Mutational analysis of a minibinder against a glutathione S-transferase family protein

The target was a glutathione S-transferase family protein from Pseudomonadota, possibly a single domain of it.

Target sequence: MITLYHSVSARSFRPLWTLEELGLRHGIDYELRMLPFPPRVHCREYLAINPLGTVPAFFDGDVRMTESAAICQYLVSRHAPSPLEVKPDEPAYGAWLNWLYFGEATLTFPQTLVLRYRHMEPEERRLPQAAEDYQKWFLARLRAVDAALPGCEYLCADRFT

Starting binder sequence: MEYLILKEHIDKEMKFIEEIFDEEFKKELDRIADKHGSDFEENSYEKKAFKLQLIYGLNVKKR

In silico complex, binder last:
């Protein structure tokens, strides 16, 4: 049984999307456990499940994973063939890996800092300059992605067309 | 079923994005989405999905 712990605004959206793009069905092929964000503050009993207090937390039988990029890679590899699959011998494999980890490390990390210091922290602990700086850096990274996508559809799924 | 739990979560994520980021960011995200999906209707799930895939760095199948 696959179980995913998820909070709105967190990297755990990446595995949720991947499950759905692979055609796995909520309540049949996987269970979704929604948590308030951040769960280490608003749901302390969660620490018994994931001592890091982070989302995602992912379970597939005895397999336990907490890195969203690794979870997505694991799911795509184990549910082949699918539209998401890029095999190691395909020319696009390196770009696929790089994009997968770029999403975790380069895109979603700045989002977390904006969220934390503009929205989540009590007013006396907020850092407006930090939130502004990370929002600007995140936007600059999105512009770089935009410039690198001349006719490329790495970011689009046809599911909604 | 043509529509999955994903649409519900897309709405939740977009609402949160609207709350977190300033107007300059949201306008630029709209501009990027419109550049790459010129047929998107405003507030369509196709446009919302594209924005979220961009923000979260979600890999999609390349033709």

All structures and binding effects described here were computed rather than measured and, however plausible, remain predictions.

(1) The first design carried the loop mutation L58F and was predicted to bind more weakly than the starting binder. Leucine had rested against target F13, R14 and W17, whereas phenylalanine reached only R14 and W17. Binder K7, I10 and A49 also separated from target F160, suggesting that the larger ring was accommodated by shifting the helices.

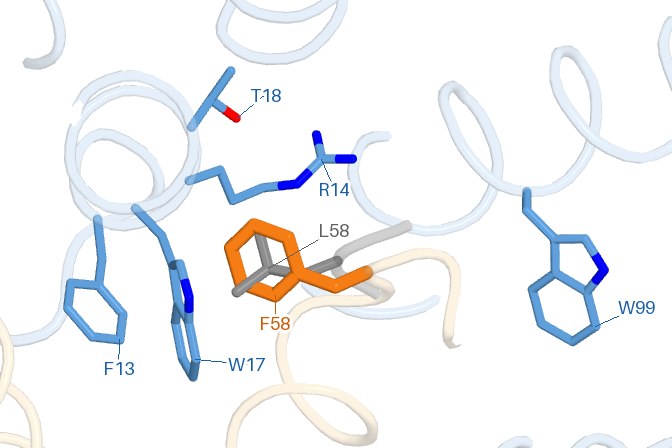
L58F with target F13, R14, W17, T18 and W99; in close-ups, the old side chain is gray, the new one orange and target residues blue. Only one of the repeated predictions is pictured each time, with dashes for its possible hydrogen bonds; a bond that most other predictions lack is treated as absent in the text.

(2) K62Y, near the binder's C terminus, ranked lower than the starting design. Lysine had touched target C152 and hydrogen-bonded to the backbone of G151, while tyrosine lay against E153 and bonded to it through its own backbone. This exchange apparently did not compensate for binder K7, I10 and A49 again leaving target F160.

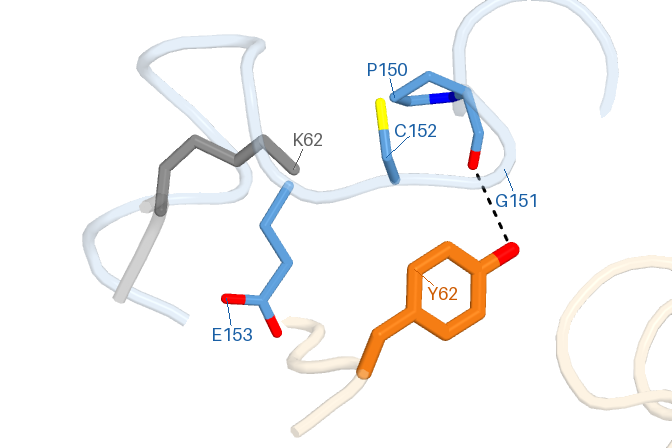
K62Y with target P150, G151, C152 and E153, the old binder superimposed on the new pose.

(3) Together, L6V, I20L, I32L and I55V were predicted to diminish binding relative to the start. The shorter V6 exchanged target F160 for F13, and binder K7 and I10 lost F160 as well. Binder L20 added target V114, while positions 32 and 55 kept their partners. Poorer coverage of F160 was a plausible cost, although no single mutation could be blamed.

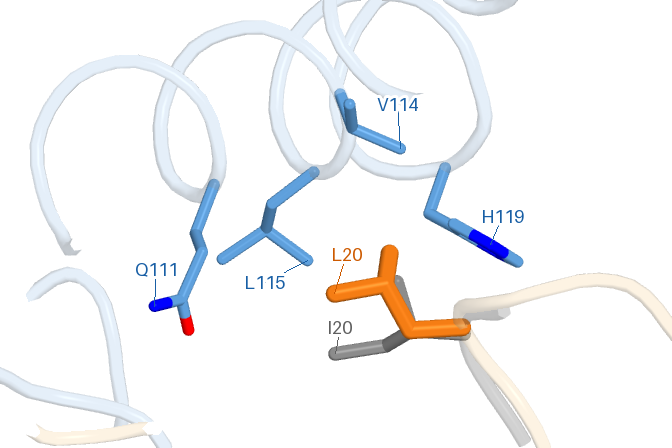
I20L beside target Q111, V114, L115 and H119.

(4) F21W, in the loop after the binder's first helix, was predicted to boost binding. Phenylalanine had contacted target V114, Q135 and F138; tryptophan lay against Q111, V114 and L115. Binder D22 gained a salt bridge to target R118 and binder E24 a hydrogen bond to Q135, although backbone bonds to both target residues were lost. The broader indole probably suited this largely nonpolar patch while repositioning its acidic neighbours. This design became the current lead.

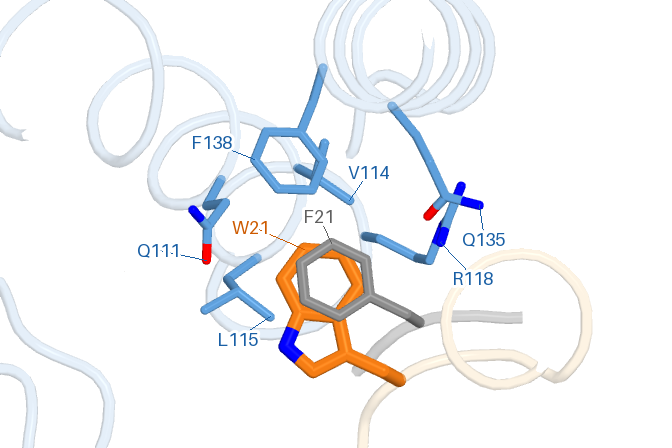
F21W among target Q111, V114, L115, R118, Q135 and F138.

(5) A design combining I32M in the second helix with I55L in the third ranked below the current lead. Methionine retained target L142 and D146 and added R143. Leucine kept target F138 but lost the backbone hydrogen bond to Q111, and binder E24 lost its bond to target Q135. These polar losses may have outweighed the extra packing.

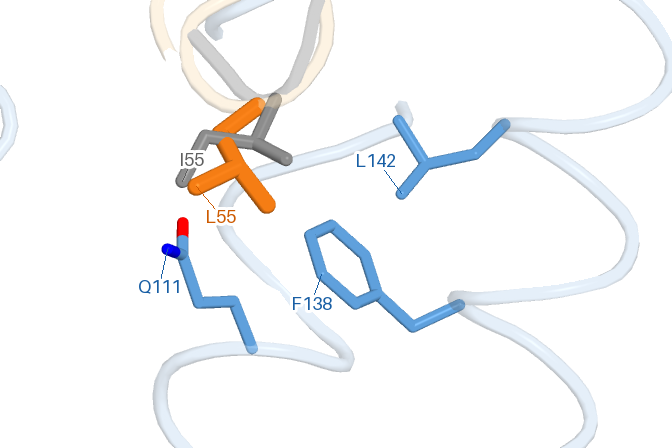
I55L with target Q111, F138 and L142.

(6) With the reversion W21F and the loop mutation V60P, the binder was predicted to bind more weakly. Phenylalanine returned to target V114, Q135 and F138, giving up Q111 and L115. Proline met target L149, where valine had only grazed E153 and Y154. The result agreed with a preference for tryptophan at position 21, though proline may have contributed.

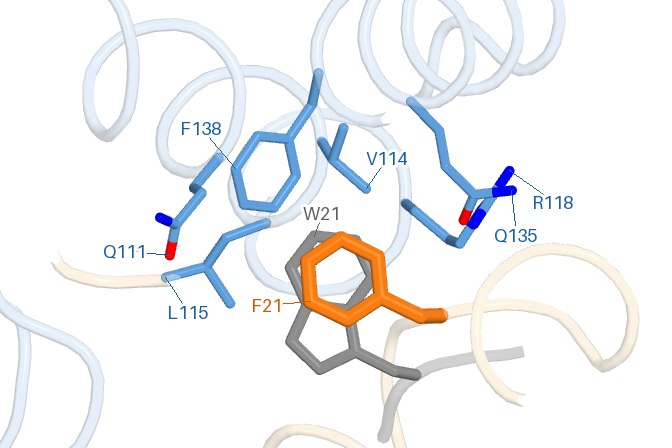
W21F among target Q111, V114, L115, R118, Q135 and F138.

(7) The single mutation I55H was predicted to diminish binding. Histidine preserved the backbone hydrogen bond to target Q111 and added a side-chain bond, but left F138, which isoleucine had covered. Binder L54 and Y56 also lost target V145 and T108, respectively. The polar ring seemed to gain its bond at the expense of packing around the end of the third helix.

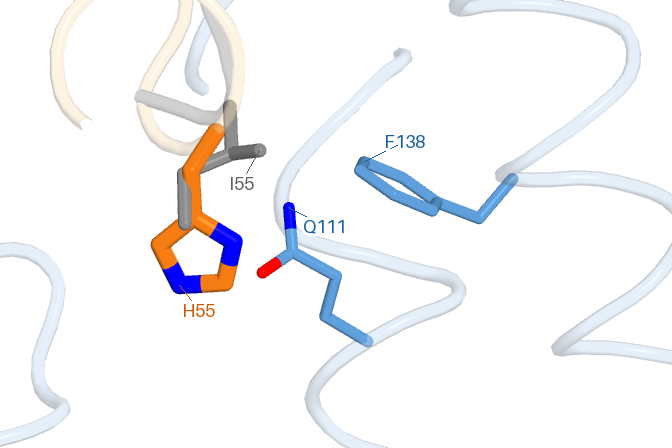
I55H beside target Q111 and F138.

(8) The combination of D22E, K35A, H36I and L52I ranked lower than the current lead. Glutamate maintained the links to target R118 and Q135, and binder I52 added target W17 to F13. Alanine, however, removed a salt bridge to target D146, and isoleucine at position 36 replaced a hydrogen bond to D146 with packing against it and V145. Depriving that carboxylate of polar partners may have been costly, but the effect was not isolated.

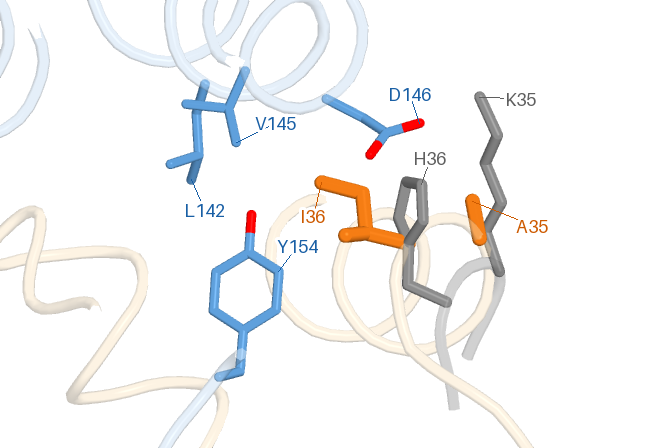
H36I and K35A with target L142, V145, D146 and Y154, the old binder superimposed on the new pose.

(9) Carrying I5K and H9D in the first helix, the next design was predicted to bind more tightly. Lysine kept isoleucine's contact with target E20 and added H26, while aspartate retained target L16 but relinquished histidine's contacts with L32 and M34. Farther away, binder F50 and V60 gained target Y154, and binder E46 gained T161. A positive charge near E20, or these distant adjustments, may have helped. Both mutations were carried into the current lead.

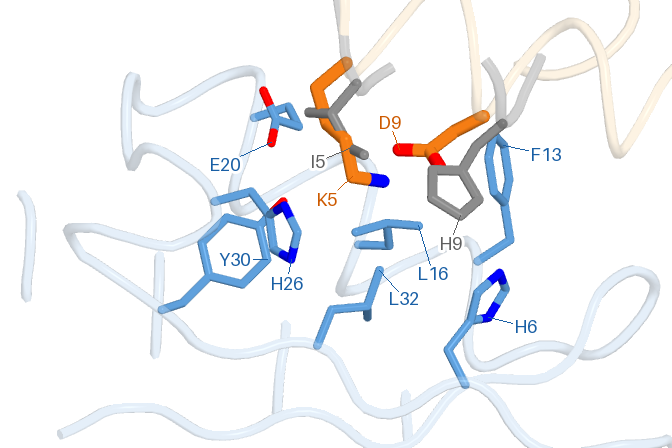
H9D and I5K with target H6, F13, L16, E20, H26, Y30 and L32.

(10) E28D with Y56Q ranked far lower, and the binder could not be placed reliably on the target. In the current lead, E28 on the second helix formed a salt bridge with target R143, and Y56 on the third lay against target F13, R14 and T108. Shortening the acid or removing the aromatic ring could have undermined these anchors.

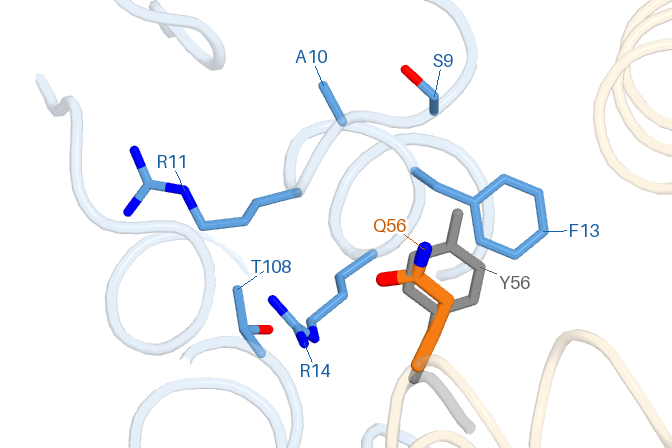
Y56Q with target S9, A10, R11, F13, R14 and T108.

(11) The first-helix pair K7R and I10F was predicted to diminish binding greatly. Both original residues had touched target F160. Arginine found no lasting partner, and phenylalanine kept target W17 but exchanged F160 for F13. Binder L6 lost F160 too, suggesting that the larger side chains disturbed the fit of this helix against that aromatic ring.

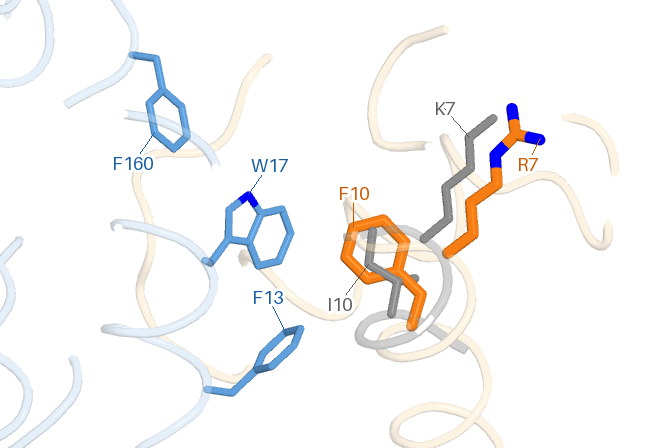
I10F and K7R near target F13, W17 and F160.

(12) A design bearing D9S, A49G, L52M and Q53A was predicted to bind more weakly. Methionine preserved the contact with target F13, but serine only brushed L16, glycine lost F160, and alanine abandoned glutamine's contacts with W17 and C156. Trimming these side chains probably loosened the interface, and glycine may also have destabilized the third helix.

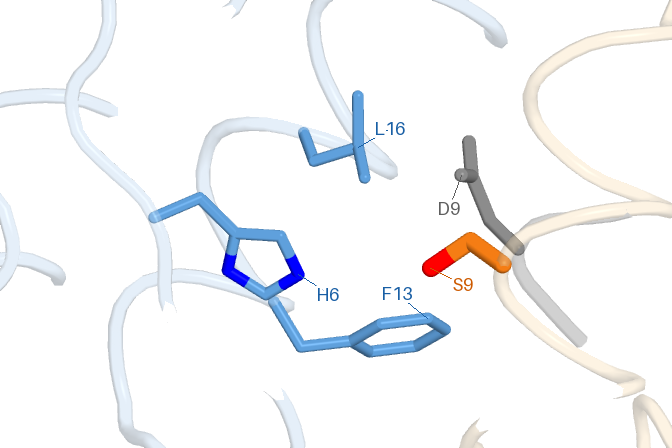
D9S beside target H6, F13 and L16.

(13) Introducing L58Q and V60P into the C-terminal loop gave a design that ranked much lower. Glutamine formed hydrogen bonds with target R14 and T18 but lost leucine's contact with F13, while position 60 moved from target C152 and Y154 to L155. Binder L6 and K7 lost target F160. Together with L58F, this suggested that leucine's shape and nonpolar character both mattered, although proline's share was unknown.

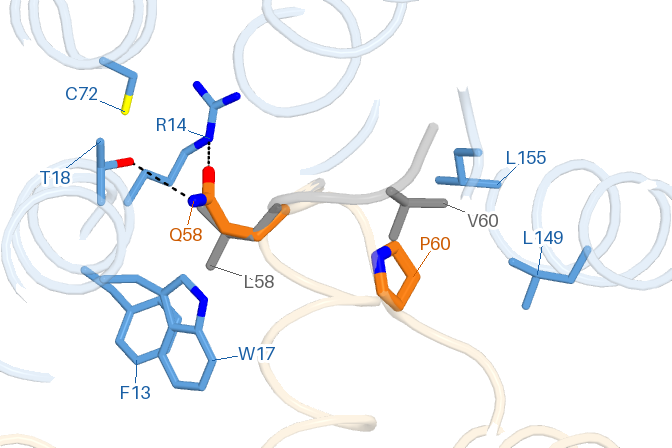
L58Q and V60P with target F13, R14, W17, T18, C72, L149 and L155.

(14) I10F paired with H36L was predicted to bind far more weakly. Binder I10 had contacted target W17 and F160, and binder H36 had rested on target L149. No dependable arrangement of the new complex emerged, so its contacts could not explain the result. Both designs containing I10F fell sharply, which cast suspicion on bulk at position 10 without isolating it.

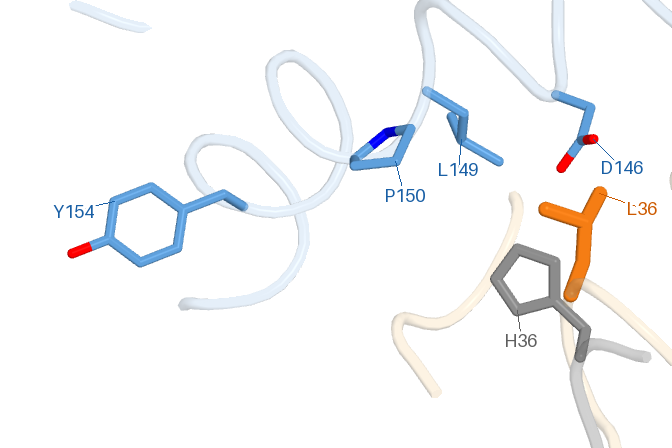
H36L with target D146, L149, P150 and Y154.

(15) On its own, K35N in the second helix ranked lower than the current lead. Lysine had formed a salt bridge with target D146, which the shorter, neutral asparagine scarcely reached. Losing the charge pair was a likely cost in this background, as was the loss of a backbone hydrogen bond between binder K61 and target E153.

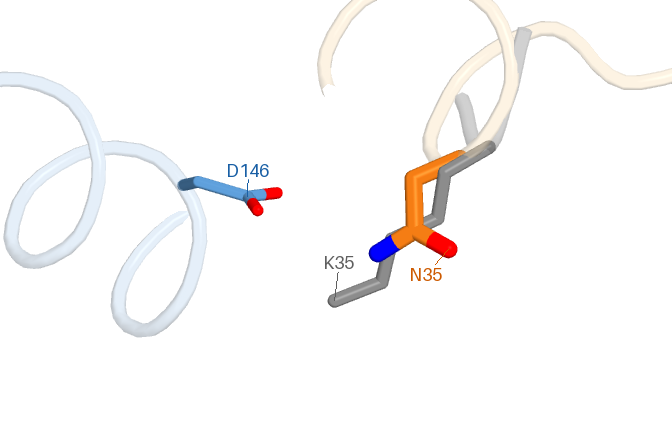
K35N beside target D146.

(16) Y3E, E24L, Y45L and I55Q were jointly predicted to diminish binding severely, leaving the binder's placement uncertain. The tyrosines at positions 3 and 45 had lain against target R159 and F160, respectively. Binder E24 had hydrogen-bonded to target Q135, and binder I55 had covered target F138. Changing the chemistry at such scattered sites may have removed several supports at once.

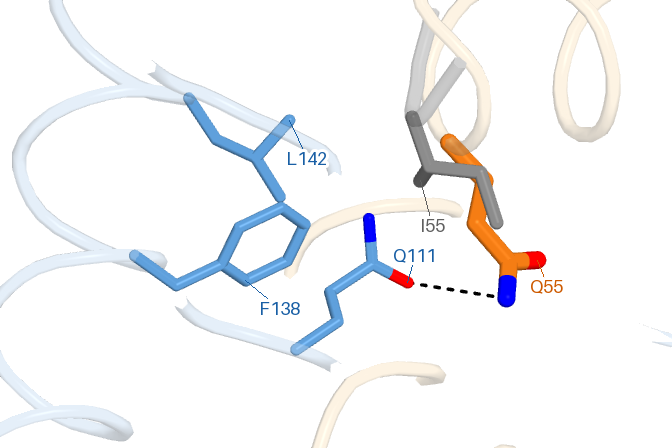
I55Q with target Q111, F138 and L142.

(17) The design with D22E, H36Q, E46W and K61R ranked far below the current lead and yielded no trustworthy binding geometry. Previously, position 22 had engaged target R118 and Q135, position 36 L149, position 46 F160 and T161, and position 61 E153 and L155. Tryptophan was the most drastic substitution and might have crowded target F160, but the cause remained unresolved.

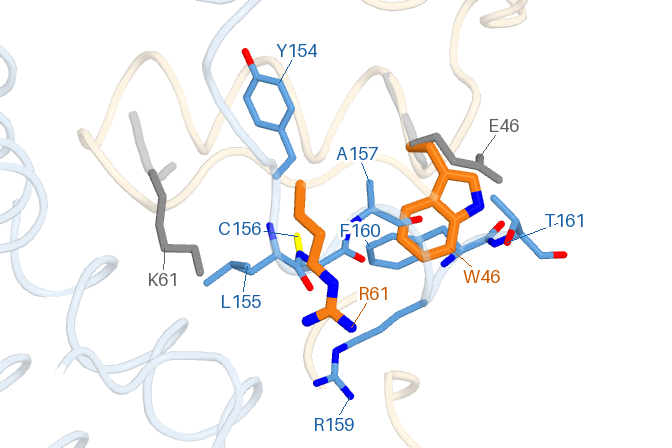
K61R and E46W with target Y154, L155, C156, A157, R159, F160 and T161, the variant superimposed on the earlier design's pose.

(18) L29I, K35N, N59L and V60P in combination were predicted to boost binding. Binder I29 settled against target L142, which leucine had only skimmed, while binder N35 lost the salt bridge to target D146. In the C-terminal loop, position 59 left target L84 and L155 for W96 and L100, and position 60 moved from C152 and Y154 to E153. The backbone of binder L58 gained a hydrogen bond to target W99. Because K35N alone had ranked lower, the gain plausibly came from the new hydrophobic packing and rearranged loop, though no mutation could be credited individually. All four were retained.

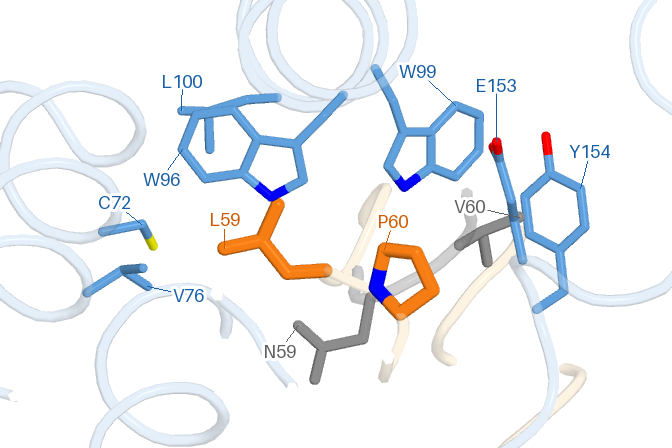
N59L and V60P with target C72, V76, W96, W99, L100, E153 and Y154.

Design 18 was the best overall and ranked far higher than the starting binder. It carried I5K, H9D, F21W, L29I, K35N, N59L and V60P, and its interface was predicted with confidence.

Final binder sequence: MEYLKLKEDIDKEMKFIEEIWDEEFKKEIDRIADNHGSDFEENSYEKKAFKLQLIYGLLPKKR

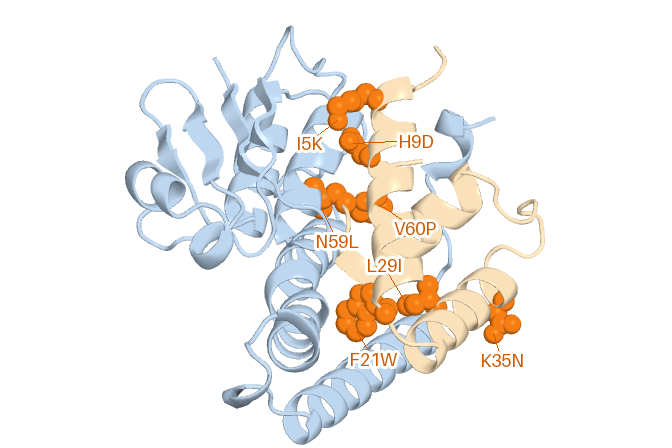
The whole final complex, with the target pale blue, the binder pale orange and side chains that differ from the start as orange spheres.

Overall, the predictions favored a binder that covered target F13, W17 and F160 with closely fitted side chains: aliphatic residues at binder positions 6, 10, 52 and 58, and tyrosines at 45 and 56. Tryptophan at position 21, against target Q111, V114 and L115, was the only gain traced to a single mutation. With support only from combined mutations, they also favored lysine at 5 with aspartate at 9, isoleucine at 29, and leucine at 59 against target W96 and L100. Proline at 60 accompanied a gain only in that last setting. Around this core, binder D22, E28 and R31 supplied complementary charges to target R118, R143 and D146, respectively.

The predictions disfavored phenylalanine at 58, histidine at 55, tyrosine at 62 and removal of the charge at 35 without compensating changes. Combinations that enlarged position 10, removed the ring at 56 or drew the first helix away from target F160 also ranked lower. At binder positions 55 and 58, preserving the original nonpolar side chain was predicted to serve binding better than adding hydrogen bonds with a polar one.